# A minibinder on prefoldin subunit beta

The binder covers a patch of prefoldin subunit beta, from the archaeal TACK group, where helices lie beside short strands and their connecting loops. The surface mixes hydrophobic and charged side chains, and a 64-residue minibinder meets it with helices and a strand of its own.

Target sequence: MATKIPPKVQQLLKQLDDYQKTYNAIVAQKQQLQAALLEHKNALEAVKTAKENEVYKLAGTVFFKTDKDQVIKELEESITLLEARISTLEKQEKRLMDDIKRINQEIREYVSRPKQGG

Starting binder: SKKAEVLELVRSTARAGAVIAIIPGVYDEELIDEIIEILRPYYSEERLRRIRESLEAIAREGAQ

Structure prediction before any mutation:
Amino acid sequence: MATKIPPKVQQLLKQLDDYQKTYNAIVAQKQQLQAALLEHKNALEAVKTAKENEVYKLAGTVFFKTDKDQVIKELEESITLLEARISTLEKQEKRLMDDIKRINQEIREYVSRPKQGG
Amino acid sequence: SKKAEVLELVRSTARAGAVIAIIPGVYDEELIDEIIEILRPYYSEERLRRIRESLEAIAREGAQ
């Protein structure tokens, strides 16, 4: 059995595989955070819709009565943090996509070069 | 309904791992049972027992 893939192309294919795996992990992590963001936004709307000025918040194993506004503030802070983390992952996703495109172009240029020696 | 609102809030906050909150209201055994089942994946049995005691205390206060 003989391989026909030049060593340079083998190296580029390995690099591409590594970047693709990292890209897939970033997308999966982003999707998890987006689901969490949706759940936080749903919870925020439910709390805002409640007519009561106080709610119970779980601390450890005990529910304590607290201001609804405090829960809203905590949820809004968590939403802001999630949005920032998603934005960071989107930037990483774009960089990885650009790197994958560059590696693919290098492979294309290598395999399309005219044979010169023979 | 109010029970549905309580359960949706607990479910949403438990899934997100954020502030777990419940809305004041009538807390009967059925509602407490449902809240505990929503929290079960996230807490040990010892902690769930203590959380249930806290919910039962809320129910007693509401009956007064």

All structures and outcomes here are computed, and none has been tested experimentally. Each step makes one substitution in the parent sequence, meaning the best binder so far, and compares the variant with that parent.

## The binder's first and third helices

Is the p.Ile51Arg variant likely to gain or lose affinity for the target? It is predicted to lose a great deal. Binder Ile51, in the third helix, rests against target Leu58 and Thr61, whereas with arginine the binder finds no reliable placement. A long, charged side chain probably cannot fit where a compact hydrophobic one sits.

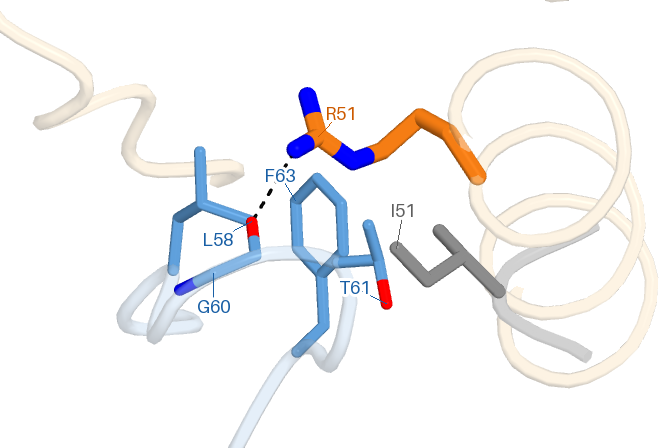
The p.Ile51Arg site near target Leu58, Gly60, Thr61 and Phe63, with the old side chain gray, the new one orange and target residues blue. Only one of the repeated predictions is pictured each time, with dashes for its possible hydrogen bonds; some don't hold up in repeat predictions, and the text doesn't count them.

Following p.Arg15His, how does the binder compare with the parent sequence? It is predicted to bind comparably. Arg15, in the binder's first helix, forms a salt bridge with target Glu39. Histidine still touches Glu39, but the bridge goes, as does binder Ser12's hydrogen bond to that glutamate. These polar links seem to add little, and the parent stays.

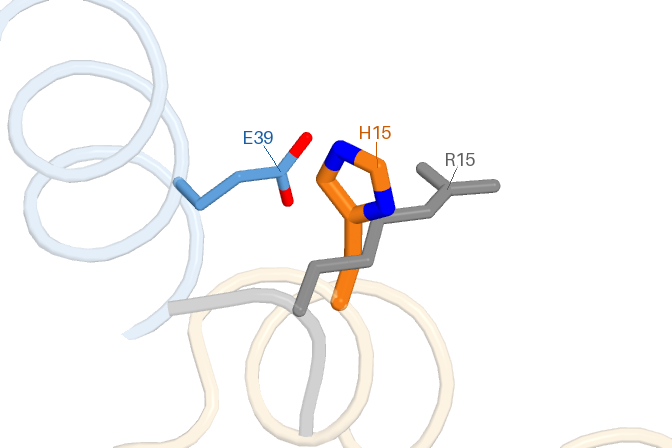
The p.Arg15His substitution beside target Glu39.

Which way does affinity move with p.Ala57Arg? Upward, by prediction. Neither alanine nor arginine at this third-helix position holds a steady contact with the target. Elsewhere, binder Ser54 comes against target Val62, while binder Leu9 leaves target Ala43 and the polar links from Ser12 and Arg15 to target Glu39 disappear. The contacts do not clearly explain the gain. This variant becomes the parent sequence.

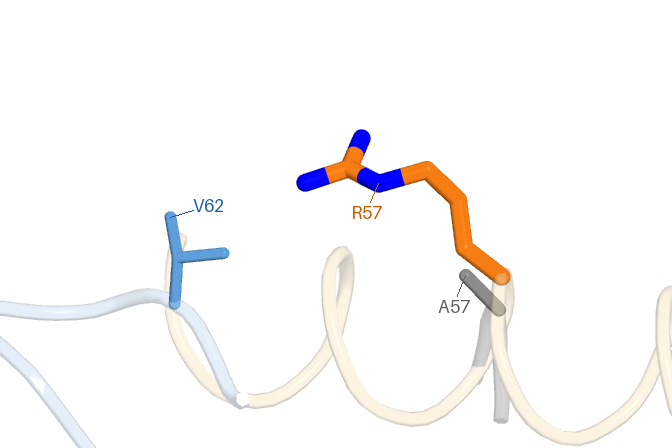
The p.Ala57Arg substitution, shown with target Val62.

## Around target Leu58 and Ala43

Does the p.Tyr43Arg variant bind less well than the parent sequence? Yes, it is expected to bind less well. Binder Tyr43 lies in a loop and leans on target Leu58, which arginine only grazes. The aromatic ring probably covers the leucine better than a flexible, charged chain can, and tyrosine is retained.

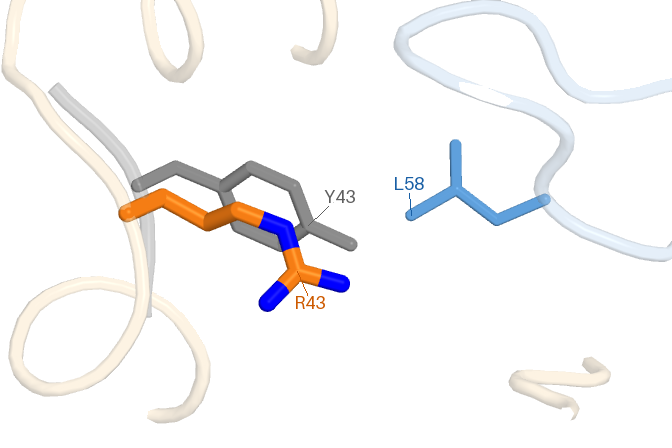
The p.Tyr43Arg substitution beside target Leu58.

Is binding preserved, improved or reduced following p.Ser12Met? It is predicted to be preserved. Ser12, in the binder's first helix, touches target Ala43, while methionine reaches Ala46, a turn further along the target helix. Trading one small contact for another appears to bring no advantage, so serine stays.

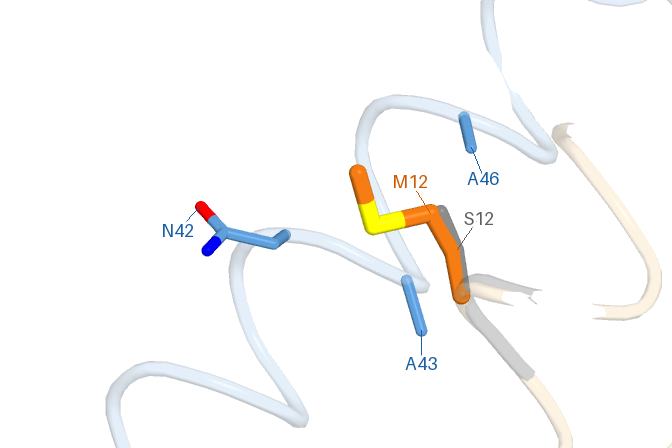
The p.Ser12Met substitution near target Asn42, Ala43 and Ala46.

Is p.Ile51Asn likely to raise or lower affinity? It is predicted to lower it. Isoleucine's snug fit against target Leu58 and Thr61 gives way to glancing contacts with those residues, Gly60 and Phe63. Binder Arg47 gains a contact with target Gly60, but that does not compensate. Since both charged arginine and neutral, polar asparagine fare worse here, the position probably needs hydrophobic packing. Ile51 remains.

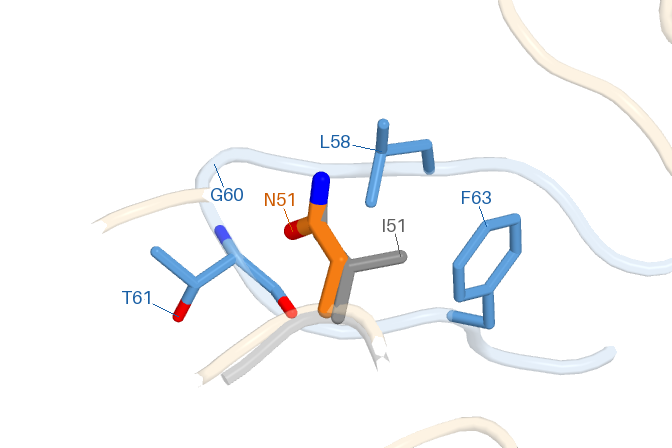
The p.Ile51Asn substitution among target Leu58, Gly60, Thr61 and Phe63.

## The binder's strand and its neighbours

Following p.Ala21Gly, how does binding compare with that of the parent sequence? It is computed to be worse. Ala21, in the binder's strand, only brushes target Val55 and Tyr56. Glycine makes a backbone hydrogen bond with Tyr56, while binder Pro24 loses touch with target Glu52. Glycine's flexibility may cost more than the new bond returns, and the substitution is dropped.

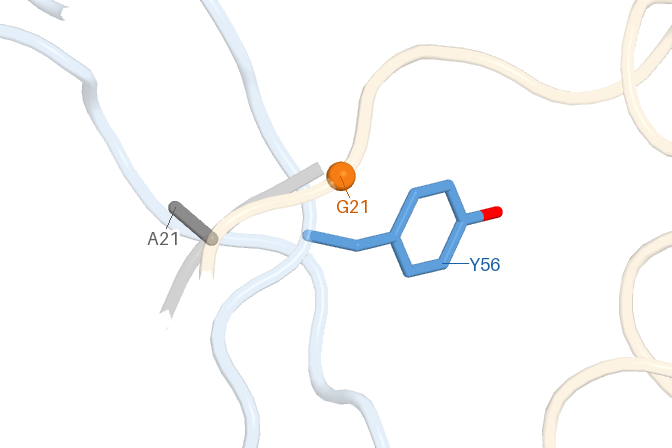
The p.Ala21Gly substitution near target Tyr56, with the old binder laid onto the new pose.

In which direction does p.Thr13Lys move affinity? Sharply downward, in the prediction. Thr13, in the binder's first helix, sits lightly against target Ala43 and Val47, whereas lysine reaches target Leu75. Binder Glu5 and Glu8 gain contacts along the target helix, but binder Leu9, Ala16 and Tyr43 lose theirs with target Ala46, His40 and Leu58, respectively. The long, charged chain seems to push the binder out of position, so threonine is kept.

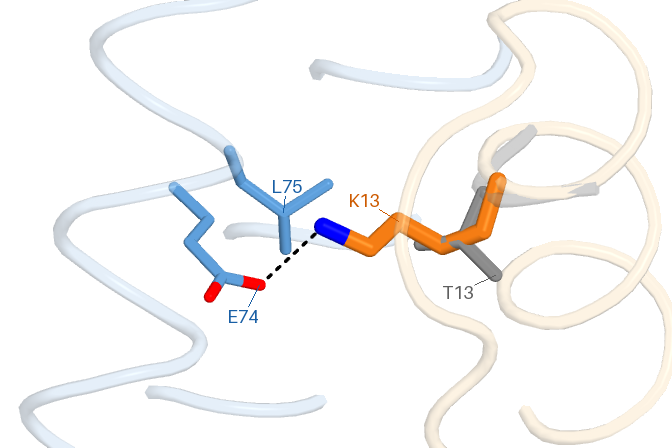
The p.Thr13Lys substitution near target Glu74 and Leu75, with the old binder laid onto the new pose.

Does the p.Val19Phe variant bind less well than the parent sequence? Yes, its predicted binding is weaker. Val19, in the binder's strand, nestles against target Lys57, Val71 and Glu74. Phenylalanine exchanges Glu74 for Leu75, and binder Ile20 gains a contact with target Phe63. These look like useful hydrophobic contacts, yet the ring may be too bulky, or less suited to the strand than branched valine.

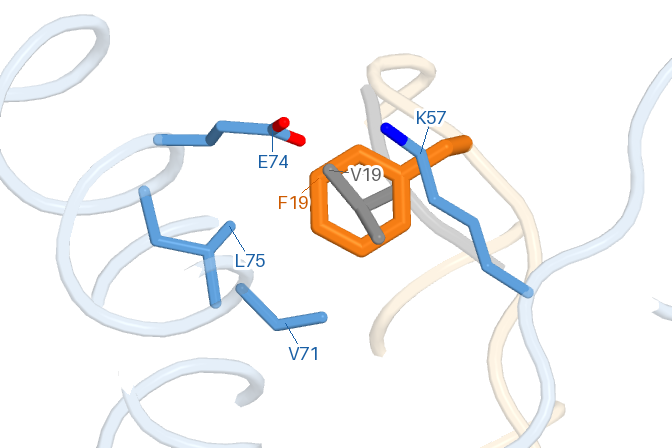
The p.Val19Phe substitution among target Lys57, Val71, Glu74 and Leu75.

Does p.Val19Arg preserve, improve or reduce binding? It reduces modelled binding. Arginine still touches target Lys57 and Glu74 and forms a salt bridge with the latter, but it loses Val71. Both larger replacements fare worse despite their different chemistry, which suggests that a compact side chain fits best. Val19 stays.

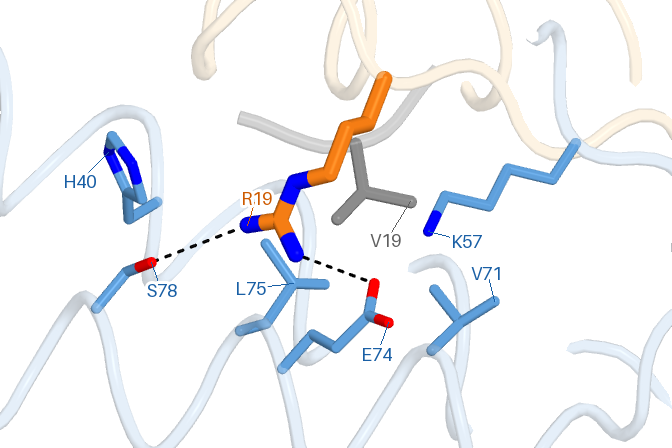
The p.Val19Arg substitution with target His40, Lys57, Val71, Glu74, Leu75 and Ser78.

Is the p.Pro24His variant likely to gain or lose affinity? Likely neither, as predicted affinity holds. Pro24, in the loop after the binder's strand, lies across target Glu52, Glu54, Val55 and Tyr56, while histidine merely skims Glu52. That packing therefore seems dispensable, though with no gain the parent is unchanged.

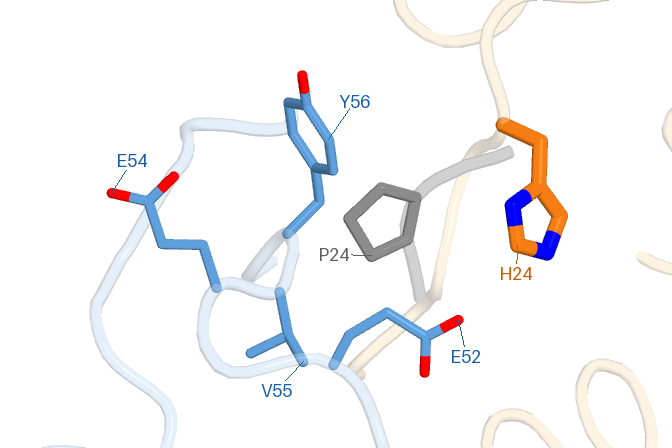
The p.Pro24His substitution near target Glu52, Glu54, Val55 and Tyr56.

Following p.Ala21Pro, how does the binder compare with the parent sequence? It is predicted to bind better. Where alanine brushed target Val55 and Tyr56, proline rests on target Glu52. Binder Ala18 now forms a backbone hydrogen bond with target Leu58 and packs against Leu58 and Phe63. Binder Lys2 loses its salt bridge to target Glu52, and binder Pro24 and Ser54 part from target Glu52 and Val62, respectively.

Proline restricts the backbone and glycine loosens it, so their opposite outcomes suggest that stiffness here helps settle the strand against the target. This variant becomes the parent sequence, carrying Arg57 with it.

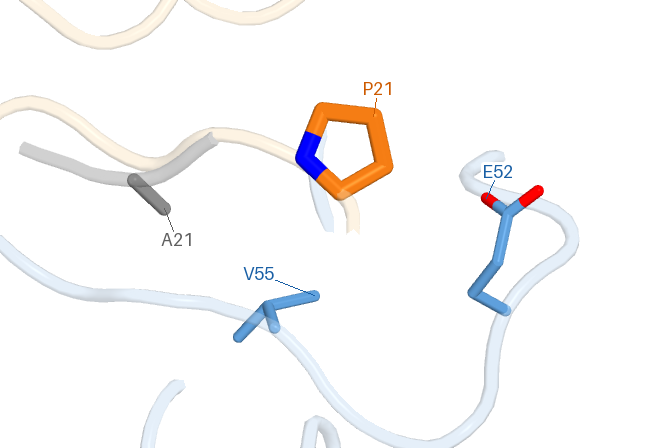
The p.Ala21Pro substitution near target Glu52 and Val55, with the old binder laid onto the new pose.

## Helix positions facing target Tyr56, Glu39 and Thr61

Which way does affinity move with p.Ile58Lys? By prediction, it stays about where it is. Ile58, in the binder's third helix, lies against target Tyr56 and Phe63, and lysine does too, probably through the hydrocarbon part of its chain. Binder Lys2 regains its salt bridge to target Glu52, while binder Ala18 loses target Phe63. With no net benefit, isoleucine stays.

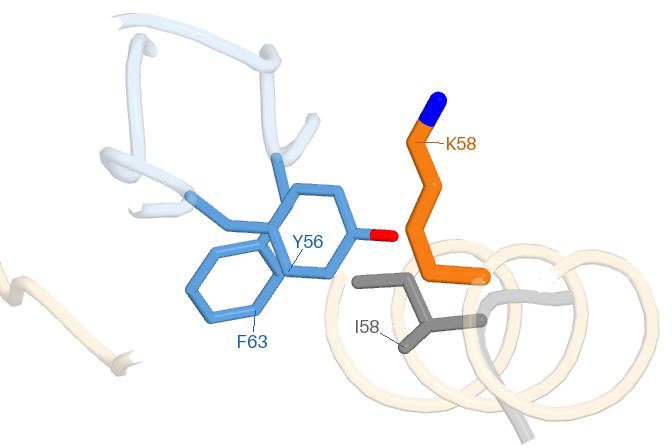
The p.Ile58Lys substitution beside target Tyr56 and Phe63.

Does the p.Arg15Gln variant bind less well than the parent sequence? No, it is expected to bind about as well. In this parent, binder Arg15 again forms a salt bridge with target Glu39. Neutral glutamine keeps the contact without the charge pair, echoing histidine, and is not carried forward.

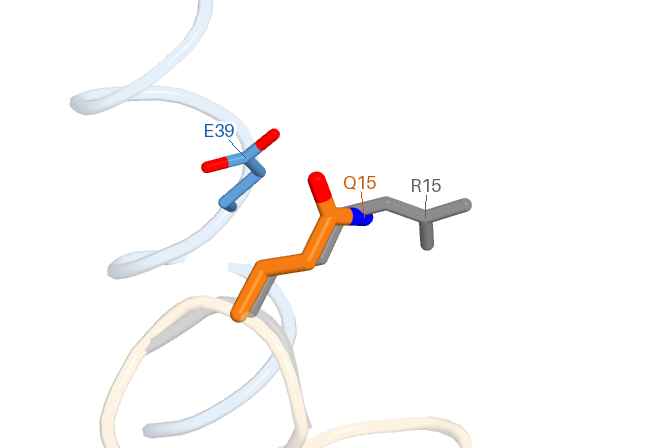
The p.Arg15Gln substitution beside target Glu39.

Is binding preserved, improved or reduced following p.Arg15Ala? The prediction is that it is preserved. Even alanine touches target Glu39, though it cannot form the salt bridge. Neither length nor charge seems important here, perhaps because water competes for the charge pair. The parent keeps Arg15.

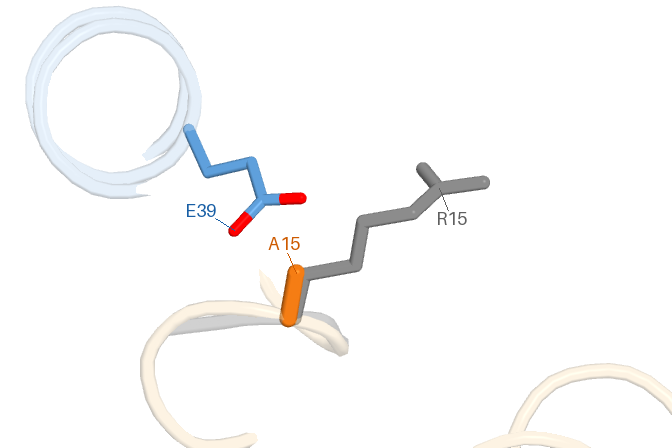
The p.Arg15Ala substitution beside target Glu39.

Is p.Arg50Ser likely to raise or lower affinity? Neither, with computed affinity about level. Arg50, in the binder's third helix, touches Thr61 in a target loop, and the much smaller serine does too. Arginine's reach and charge appear unnecessary for this contact, and the parent is unchanged.

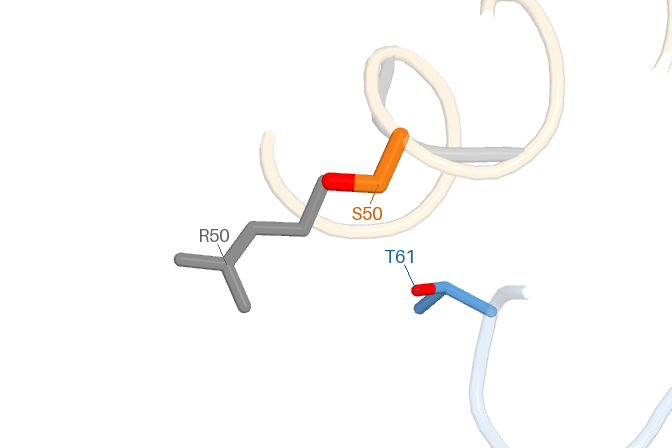
The p.Arg50Ser substitution beside target Thr61.

## The whole interface

The best design is p.Ala21Pro/p.Ala57Arg. It is predicted to bind far better than the starting binder, and its interface is modelled with confidence.

Final binder: SKKAEVLELVRSTARAGAVIPIIPGVYDEELIDEIIEILRPYYSEERLRRIRESLERIAREGAQ

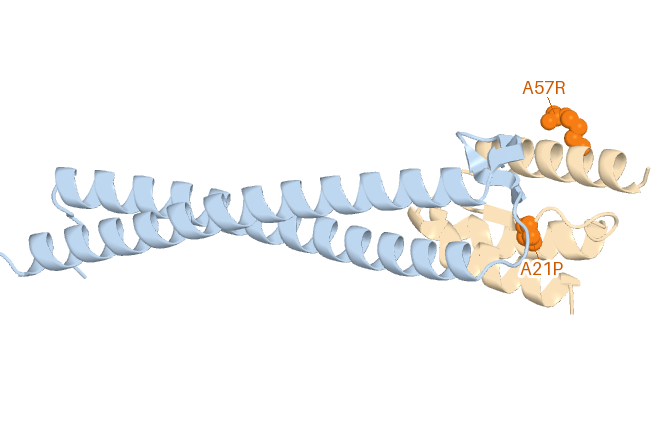
The whole final complex, with the target pale blue, the binder pale orange and the side chains that differ from the start as orange spheres.

The predictions favor a binder that pairs its backbone with the target's strand at Tyr56 and Leu58. Binder Ile20 and Ala18 make those hydrogen bonds in the best design, where Ile22 and Ile20 made them at the start, a shift of two residues. Proline is favored at binder position 21, and so is arginine at 57, although the reason for the latter is unclear.

Around that pairing, the predictions favor nonpolar cover for target Tyr56, Leu58 and Phe63. Binder position 51 does best with hydrophobic isoleucine and position 43 with aromatic tyrosine. Ile20 and Leu55 also contribute contacts, though neither is varied here. Compact side chains are preferred at 13 and 19, at least in the pose that precedes Pro21. Binder positions 12, 15, 24, 50 and 58 tolerate the replacements tried, and the salt bridge to target Glu39 appears optional.

The changes predicted to weaken binding, and so to be avoided, are polar or charged residues at binder position 51, lysine at 13, arginine at 43, bulky side chains at 19 and glycine at 21.